The chemical problem at this site, on a DNA methyltransferase from Chloroflexota, is how to cover a greasy patch of aromatic, methionine and proline side chains while also satisfying the charged groups around it. The binder is a 70-residue minibinder that approaches the patch with two helices.

The target sequence, possibly a single domain of the enzyme, is: MKFPSVTVIGLITAPCEALFEIVSDPTRHPQIAGSGEVMEVEWITPPPVRVGSGFRSRQCIGWYQYPTRSYVQVYDPPYRFIWLSGPGFKKPPFGQLWGFDLQPLDARATLVSHLMRWPLMPVPEIPPFSWLMERGLKHELNNMKPTLYKLAKLANAEVIGDLQVEFDWCERTSPCGQRRGALIQA

The starting binder is: MRRPLTRAEKLEIVSDMVDVIVDFHVRTIFRDKSLGREGIAAELEEVREGIPKLRRVLYEDLEAQLAAAQ

Computed backbone of the complex, before any changes:
Amino acid sequence: MKFPSVTVIGLITAPCEALFEIVSDPTRHPQIAGSGEVMEVEWITPPPVRVGSGFRSRQCIGWYQYPTRSYVQVYDPPYRFIWLSGPGFKKPPFGQLWGFDLQPLDARATLVSHLMRWPLMPVPEIPPFSWLMERGLKHELNNMKPTLYKLAKLANAEVIGDLQVEFDWCERTSPCGQRRGALIQA
Amino acid sequence: MRRPLTRAEKLEIVSDMVDVIVDFHVRTIFRDKSLGREGIAAELEEVREGIPKLRRVLYEDLEAQLAAAQ
């Protein structure tokens, strides 16, 4: 059974380390999240950041407010920061993987992959969930694109060229982020 | 765990999966700016009505996955 994966890829004129400092601090996510839905984020675990560190957010879609709870899954500075995010009252293992994979091209330019994956949950082929899943993924993609521009702005940098979009179906056990390598090589 | 999961433990896992899926779809409904108040209510009701079948499908998938991991 396969799981949806969405990746937005852009070239940002900033050092990898500078971008990582921003994306790996969820309390700054309200400034970069393209949805505008992330209102406040706070750590629920003490520093330093590591795999298993937890954070909570308050999010809004119009008048609809909802909490999320997230736990860091991958912490590989300055290259990769990935977290598992789920409903605010439950600790994963179930949820959406979100994150950033940063590939330095040189000292002043980074290829940024912003990703979302549905790693541990089947996509059921039953209404209304089959219909809503496609709509939901389209909304997520539309929210992910502005994130790269907001990230660049916060880093005093620019996105160069067009964003690339990859929509793919991952195997149940596929590691997050492997799809980036295929795009770069092409 | 060295023992098979009980039915109660499987149902709890499935309930957690349902919660994540429902949460994603509720957010999707509220993000749809083309829906007015009545449209939002109608789509939320469709989600609620679909939960029993969703739970059943997820339970069957969980059992299949556990059998395959033998």
């Amino acid at each position: 059974m396969k799981f949806p994966s969405v990746t937005v890829i852009g070239l940002i004129t900033a050092p990898c380390e500078a971008l990582f400092e921003i994306v790996s601090d969820p309390t700054r996510h309200p400034q970069i999240a393209g949805s505008g839905e992330v209102m406040e984020v706070e750590w629920i675990t003490p520093p330093p950041v590591r795999v298993g560190s937890g954070f909570r957010s308050r999010q809004c879609i119009g008048w609809y407010q909802y909490p999320t709870r997230s736990y860091v899954q991958v912490y590989d500075p300055p290259y990769r920061f990935i977290w598992l995010s789920g409903p605010g009252f439950k600790k994963p293992p179930f949820g959406q993987l979100w994150g950033f994979d940063l590939q330095p091209l040189d000292a002043r330019a980074t290829l940024v992959s912003h990703l979302m994956r549905w790693p541990l949950m089947p996509v059921p082929e039953i209404p209304p969930f089959s219909w809503l899943m496609e709509r939901g993924l389209k909304h997520e993609l539309n929210n992910m694109k502005p994130t790269l521009y907001k990230l660049a702005k916060l880093a005093n940098a620019e996105v160069i060229g067009d964003l690339q979009v990859e929509f793919d179906w991952c195997e149940r056990t596929s590691p997050c982020g492997q799809r980036r390598g295929a795009l770069i090589q092409a | 765990m060295r023992r098979p999961l009980t039915r109660a433990e499987k149902l709890e896992i499935v309930s957690d999966m349902v919660d994540v899926i429902v949460d994603f779809h509720v957010r999707t409904i509220f993000r749809d700016k083309s829906l007015g108040r009545e449209g939002i209510a109608a789509e939320l009701e469709e989600v609620r009505e679909g939960i029993p079948k969703l739970r059943r499908v997820l339970y069957e998938d969980l059992e299949a996955q556990l059998a395959a991991a033998q």

None of these binders has been made or assayed, so every structure and every effect on binding is a prediction. Replacements are always in the binder, and each design is compared with the parent sequence, meaning the best one so far.

M17K+T28A+E46L is expected to leave affinity about where it is, so the parent sequence stays. In the first helix, Lys17 lies against target Phe94 and Met121 as methionine does, plausibly using the hydrocarbon part of its side chain. Ala28 only grazes target Arg135 and Gly136, where threonine packs. In the second helix, Leu46 takes over the glutamate's contact with target Pro128.

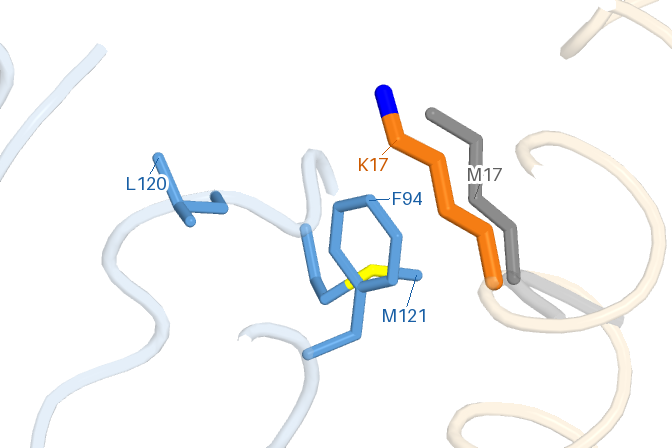
M17K beside target Phe94, Leu120 and Met121, with the old side chain in gray, the new one in orange and target residues in blue. Each close-up shows one of several predicted models, with close polar atoms joined by dashes; some don't hold up in repeat predictions, and the text doesn't count them.

With R27H+I29V+K53Y, affinity is expected to fall, and the design is dropped. The binder's Arg27 lies along target Ile61 and Tyr66, hydrogen-bonds to Gln96 and forms a salt bridge with Glu140. The shorter histidine still packs but makes neither polar interaction, a plausible source of the loss. Val29 also pulls away from target Leu132, while Tyr53 keeps the lysine's contact with target Ile126.

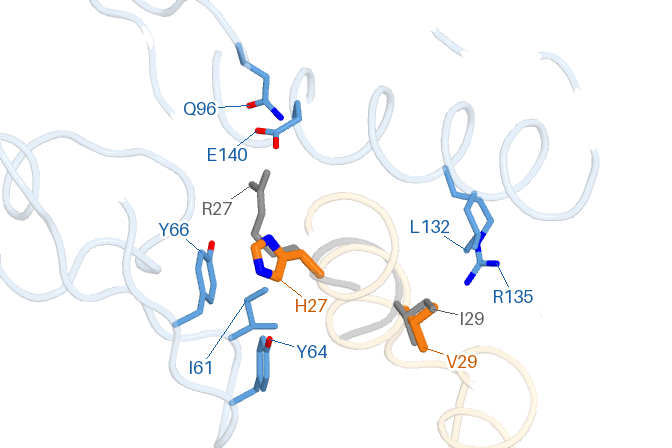
R27H and I29V with target Ile61, Tyr64, Tyr66, Gln96, Leu132, Arg135 and Glu140.

M17K+V20F+D61S is expected to enhance affinity and becomes the parent sequence. Val20 in the first helix touches target Pro87, Phe94, Gly95 and Met121. Phenylalanine gives up Pro87 but reaches Gln96, Trp118 and Pro119. Lys17 keeps the methionine's partners, and Ser61 loses the aspartate's salt bridge to target Arg172. Fuller coverage of the hydrophobic patch may explain the gain, although the ring's contribution is not isolated.

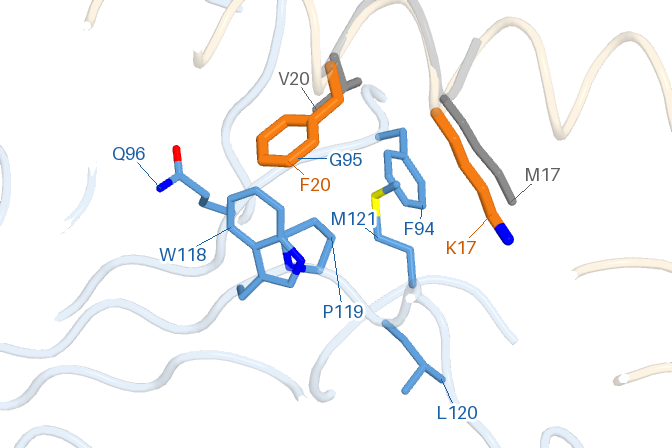
V20F and M17K with target Phe94, Gly95, Gln96, Trp118, Pro119, Leu120 and Met121.

D32L+E46D+A69S is expected to reduce affinity sharply and is discarded. No reliable bound arrangement emerges, so only the old contacts offer clues. Asp32, in the binder's loop, pairs with target Arg135, which leucine cannot do. Asp46 is shorter and less favorable in a helix than the glutamate resting on target Pro128. Ala69 has no steady partner to lose.

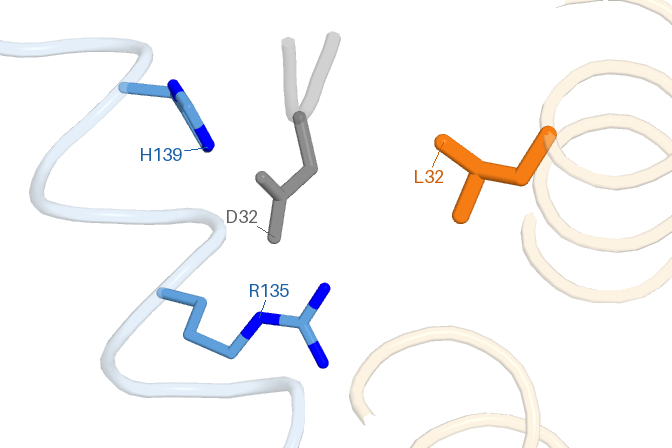
D32L, laid onto the parent's pose, near target Arg135 and His139.

No real change in affinity is expected from F24Y+H25M+E43Q, and the parent sequence stands. Tyr24 keeps the ring against target Trp118 and Met133 and adds hydrogen bonds to Glu140 and the Gly136 backbone, but binder Arg27 loses its salt bridge to that glutamate. Met25 trades the histidine's hydrogen bond to the target's Phe129 backbone for packing on Met133. Gln43 holds target Arg135 by a hydrogen bond instead of a salt bridge. These exchanges may simply cancel.

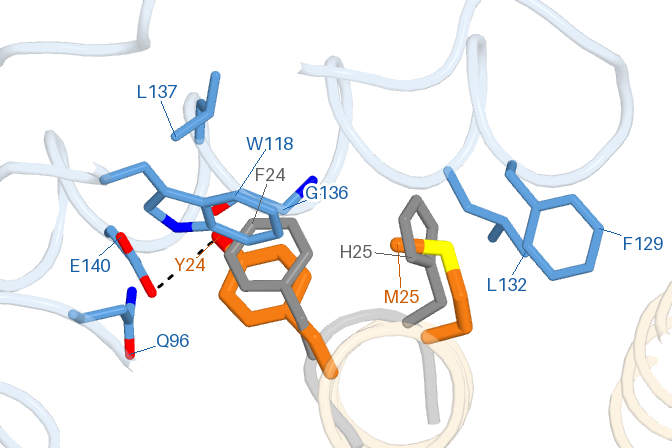
F24Y and H25M with target Gln96, Trp118, Phe129, Leu132, Gly136, Leu137 and Glu140.

For D16E+L54S+S61N, a large drop in affinity is expected, and the design is set aside without a dependable model of the complex. Glu16 retains the charge that pairs with target Lys90, and the old Ser61 hardly meets the target. My suspicion falls on Ser54, since a small polar group is a poor substitute for a leucine nestled against target Pro124, Ile126 and Phe129.

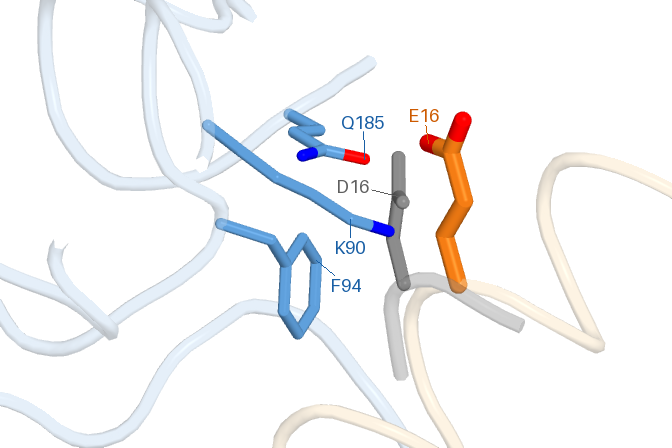
D16E, laid onto the parent's pose, near target Lys90, Phe94 and Gln185.

F20L+E46L+G50S is expected to reduce affinity, so it is not kept. Leu20 stays near target Phe94 and Gly95 and picks up Pro87, but lets go of Gln96, Trp118, Pro119 and Met121. Leu46 adds target Trp131. Ser50 presses on target Pro128 and Phe129, which glycine only skims. Either thinner packing at position 20 or crowding at position 50 could be responsible.

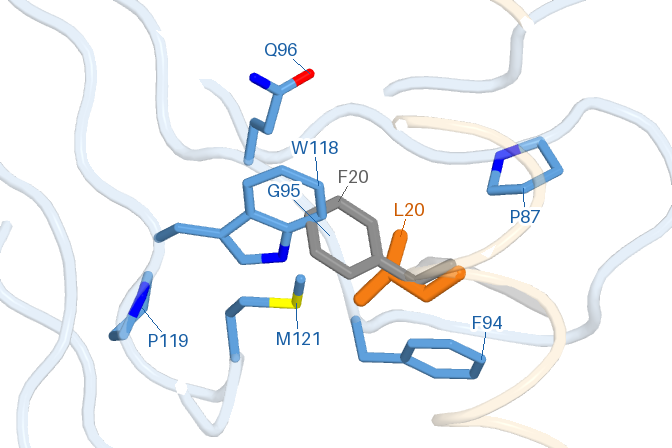
F20L with target Pro87, Phe94, Gly95, Gln96, Trp118, Pro119 and Met121.

R27P+I29V+R31Y is expected to weaken affinity severely and is also rejected. The complex cannot be modelled with confidence. The replacements remove both binder arginines that pair with target Glu140, including Arg31's link to Glu37, and shorten the side chain facing target Leu132. Proline also lacks the backbone NH needed within a helix, so it may distort the binding surface.

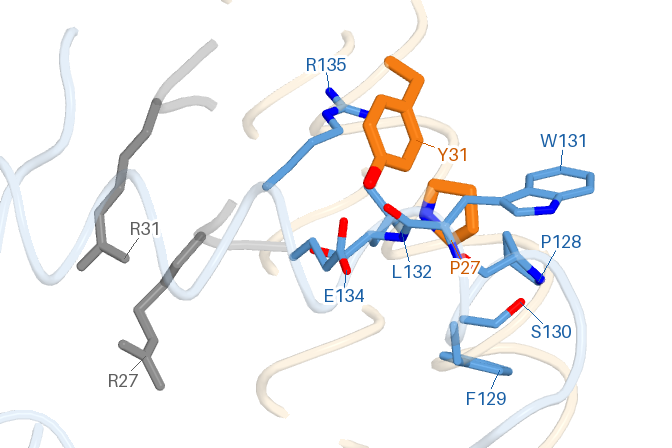
R31Y and R27P, laid onto the parent's pose, with target Pro128, Phe129, Ser130, Trp131, Leu132, Glu134 and Arg135.

H25S+F30H+S61D is expected to enhance affinity, and all three replacements pass into the new parent sequence. Ser25 keeps target Leu132 but loses the histidine's contacts with Phe129. His30 keeps target Ile61 and Tyr64 while releasing Trp63. Asp61 restores the starting salt bridge to target Arg172 and the contact with Met1. That charge pair may help, as may new packing of binder Ile21 on target Met133 and binder Phe24 on target Gln96.

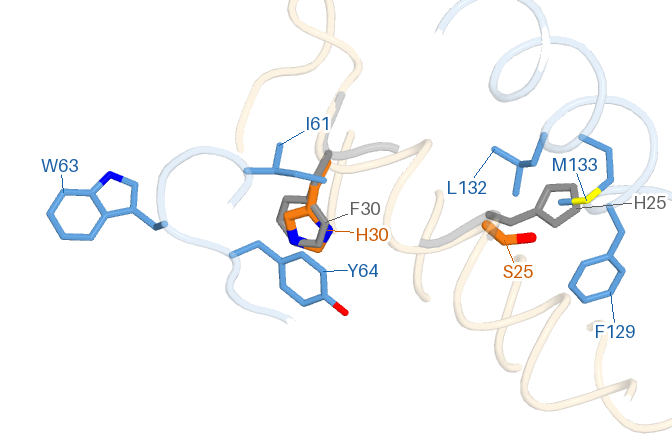
H25S and F30H with target Ile61, Trp63, Tyr64, Phe129, Leu132 and Met133.

A steep loss of affinity is expected for D19K+R27V+G50L, which goes no further. Val27 retains only target Tyr66, losing the arginine's packing on Ile61 and its polar links to Gln96 and Glu140. Lys19 makes little contact, like the aspartate before it, but brings a positive charge toward the region of target Lys90. Leu50 adds bulk against target Pro128 and Phe129, where there may be little room.

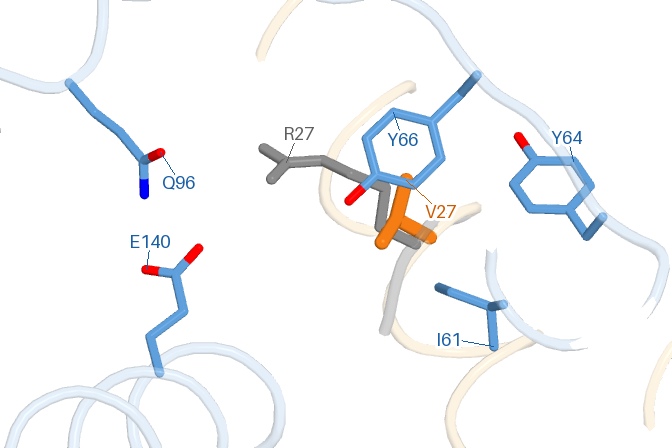
R27V with target Ile61, Tyr64, Tyr66, Gln96 and Glu140.

D32N+E38A+E46L should leave predicted affinity essentially unchanged, and the parent sequence is retained. Asn32 gives up the salt bridge to target Arg135, which therefore looks dispensable. Position 38 has no steady contact either way, and Leu46 adds target Trp131 to Pro128. Binder Arg27 also loses its polar links here, so those bonds alone may not account for the setbacks when it is replaced.

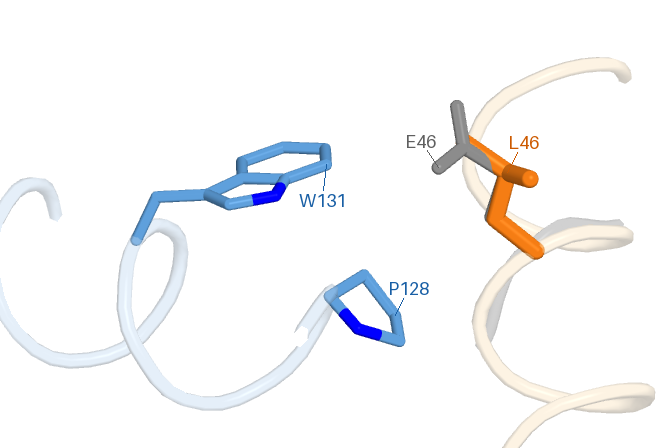
E46L beside target Pro128 and Trp131.

F24L+E43P+K53E is expected to lower affinity and is not carried forward. Leu24 still meets target Trp118 and Met133 but no longer spans to Gln96, Gly136, Leu137 and Glu140, suggesting that this pocket suits a full aromatic ring. Pro43 loses the salt bridge to target Arg135 and may disturb the second helix. Glu53 remains on target Ile126 despite the charge reversal.

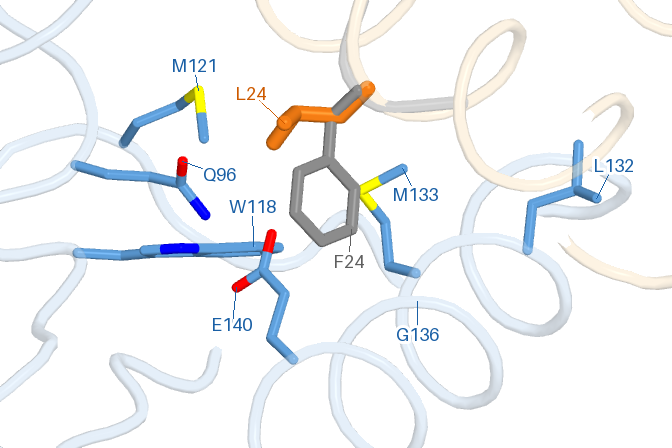
F24L with target Gln96, Trp118, Met121, Leu132, Met133, Gly136 and Glu140.

Affinity is expected to hold roughly steady with D16G+F20A+R31K, leaving the parent sequence in place. Gly16 forfeits the salt bridge to target Lys90. Ala20 touches target Phe94 and Met121 but falls short of Trp118. Lys31 preserves the arginine's salt bridges to target Glu37 and Glu140. The contacts do not explain why so much trimming costs so little, but the result argues against Phe20 being essential.

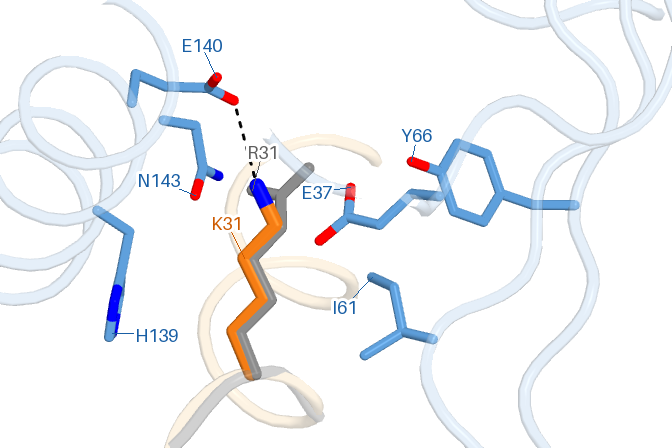
R31K with target Glu37, Ile61, Tyr66, His139, Glu140 and Asn143.

K17Q+F20L+E43L is likewise expected to have little effect on affinity, and is not adopted. Gln17 exchanges packing on target Phe94 and Met121 for a hydrogen bond to the Leu120 backbone. Leu20 again misses target Trp118, though here it keeps Met121. Leu43 trades the salt bridge with target Arg135 for contact with Trp131. Leucine at position 20 thus seems tolerable, which casts more suspicion on Ser50 in the earlier design.

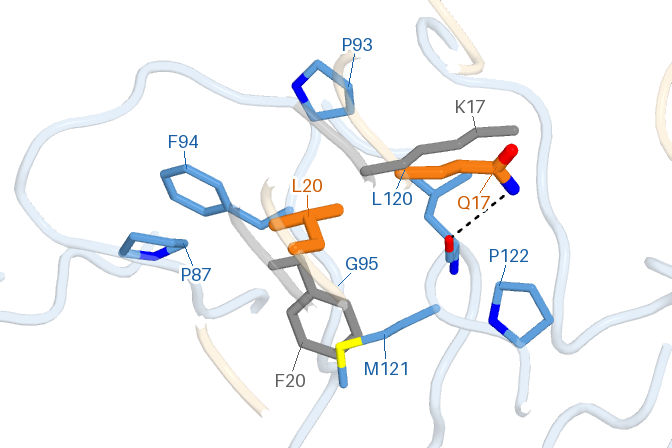
F20L and K17Q with target Pro87, Pro93, Phe94, Gly95, Leu120, Met121 and Pro122.

The expected effect of R27Q+L54I+V57M is reduced affinity, so the parent sequence remains. Gln27 packs on target Ile61 and Tyr66 but lacks the arginine's bonds to Gln96 and Glu140. Ile54 keeps the leucine's contacts with target Pro124, Ile126 and Phe129, and Met57 stays on Ile126. The loss of a long, positive side chain at position 27 is the most visible cause, though subtler changes in fit could contribute.

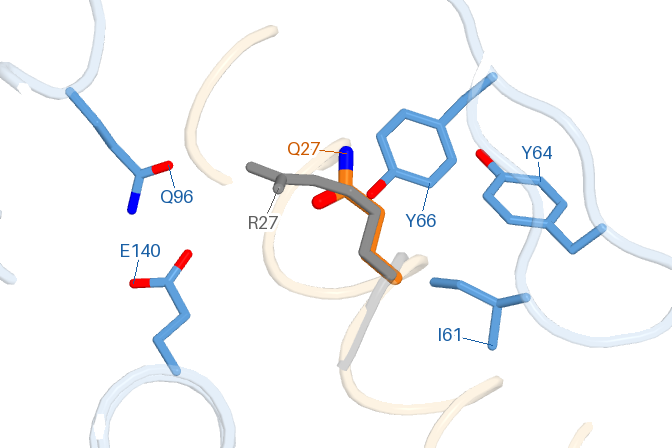
R27Q with target Ile61, Tyr64, Tyr66, Gln96 and Glu140.

D16S+R31A+K53E is expected neither to enhance nor to reduce affinity appreciably, and the parent sequence is kept. Ser16 rests on target Pro93 and Phe94 without the salt bridge to Lys90. Ala31 still touches target Ile61 and His139 but loses the arginine's bonds to Glu37, Glu140 and Tyr66. Glu53 stays against target Ile126. These charge pairs appear to add little, perhaps because water competes well for them.

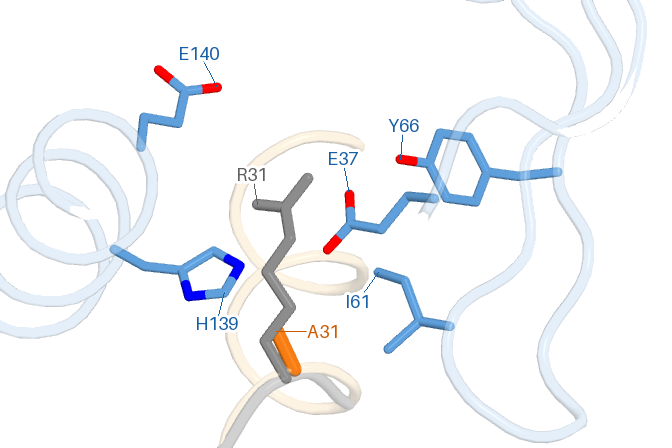
R31A with target Glu37, Ile61, Tyr66, His139 and Glu140.

The best design overall carries M17K+V20F+H25S+F30H relative to the start, with Asp61 back in place. It is expected to have much higher affinity than the starting binder, and its interface is modelled with confidence.

Its sequence is: MRRPLTRAEKLEIVSDKVDFIVDFSVRTIHRDKSLGREGIAAELEEVREGIPKLRRVLYEDLEAQLAAAQ

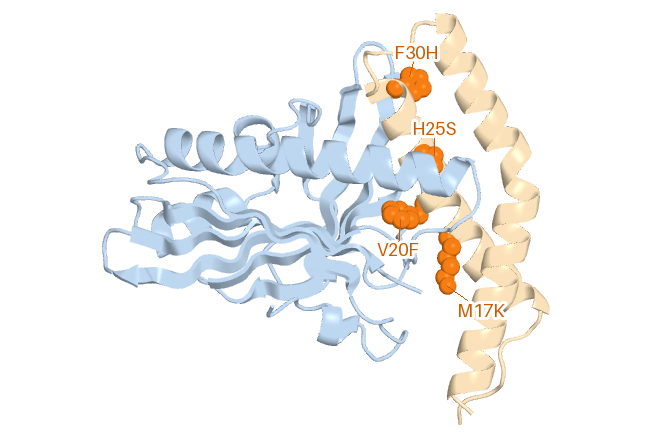
The whole final complex, with the target in pale blue, the binder in pale orange and the side chains that differ from the start as orange spheres.

The predictions favor a hydrophobic center, with an aromatic ring at binder position 24 against target Trp118 and Met133, and binder Ile21 and Leu54 covering target Pro124 and Phe129. They favor arginine at position 27, running past target Ile61 and Tyr66 toward Gln96 and Glu140, since every design that replaces it fares worse. Phe20 and Asp61 each arrive in an improved design, although position 20 also tolerates smaller nonpolar residues. Binder positions 16, 17, 25, 31, 43, 46 and 53 accept varied side chains, and several salt bridges look optional.

Because replacements come in groups, the warnings are inferences. The predictions argue against proline in either helix, a nonaromatic residue at 24, a small polar one at 54, a greasy one at 32, valine in place of Ile29, and anything larger than glycine at 50.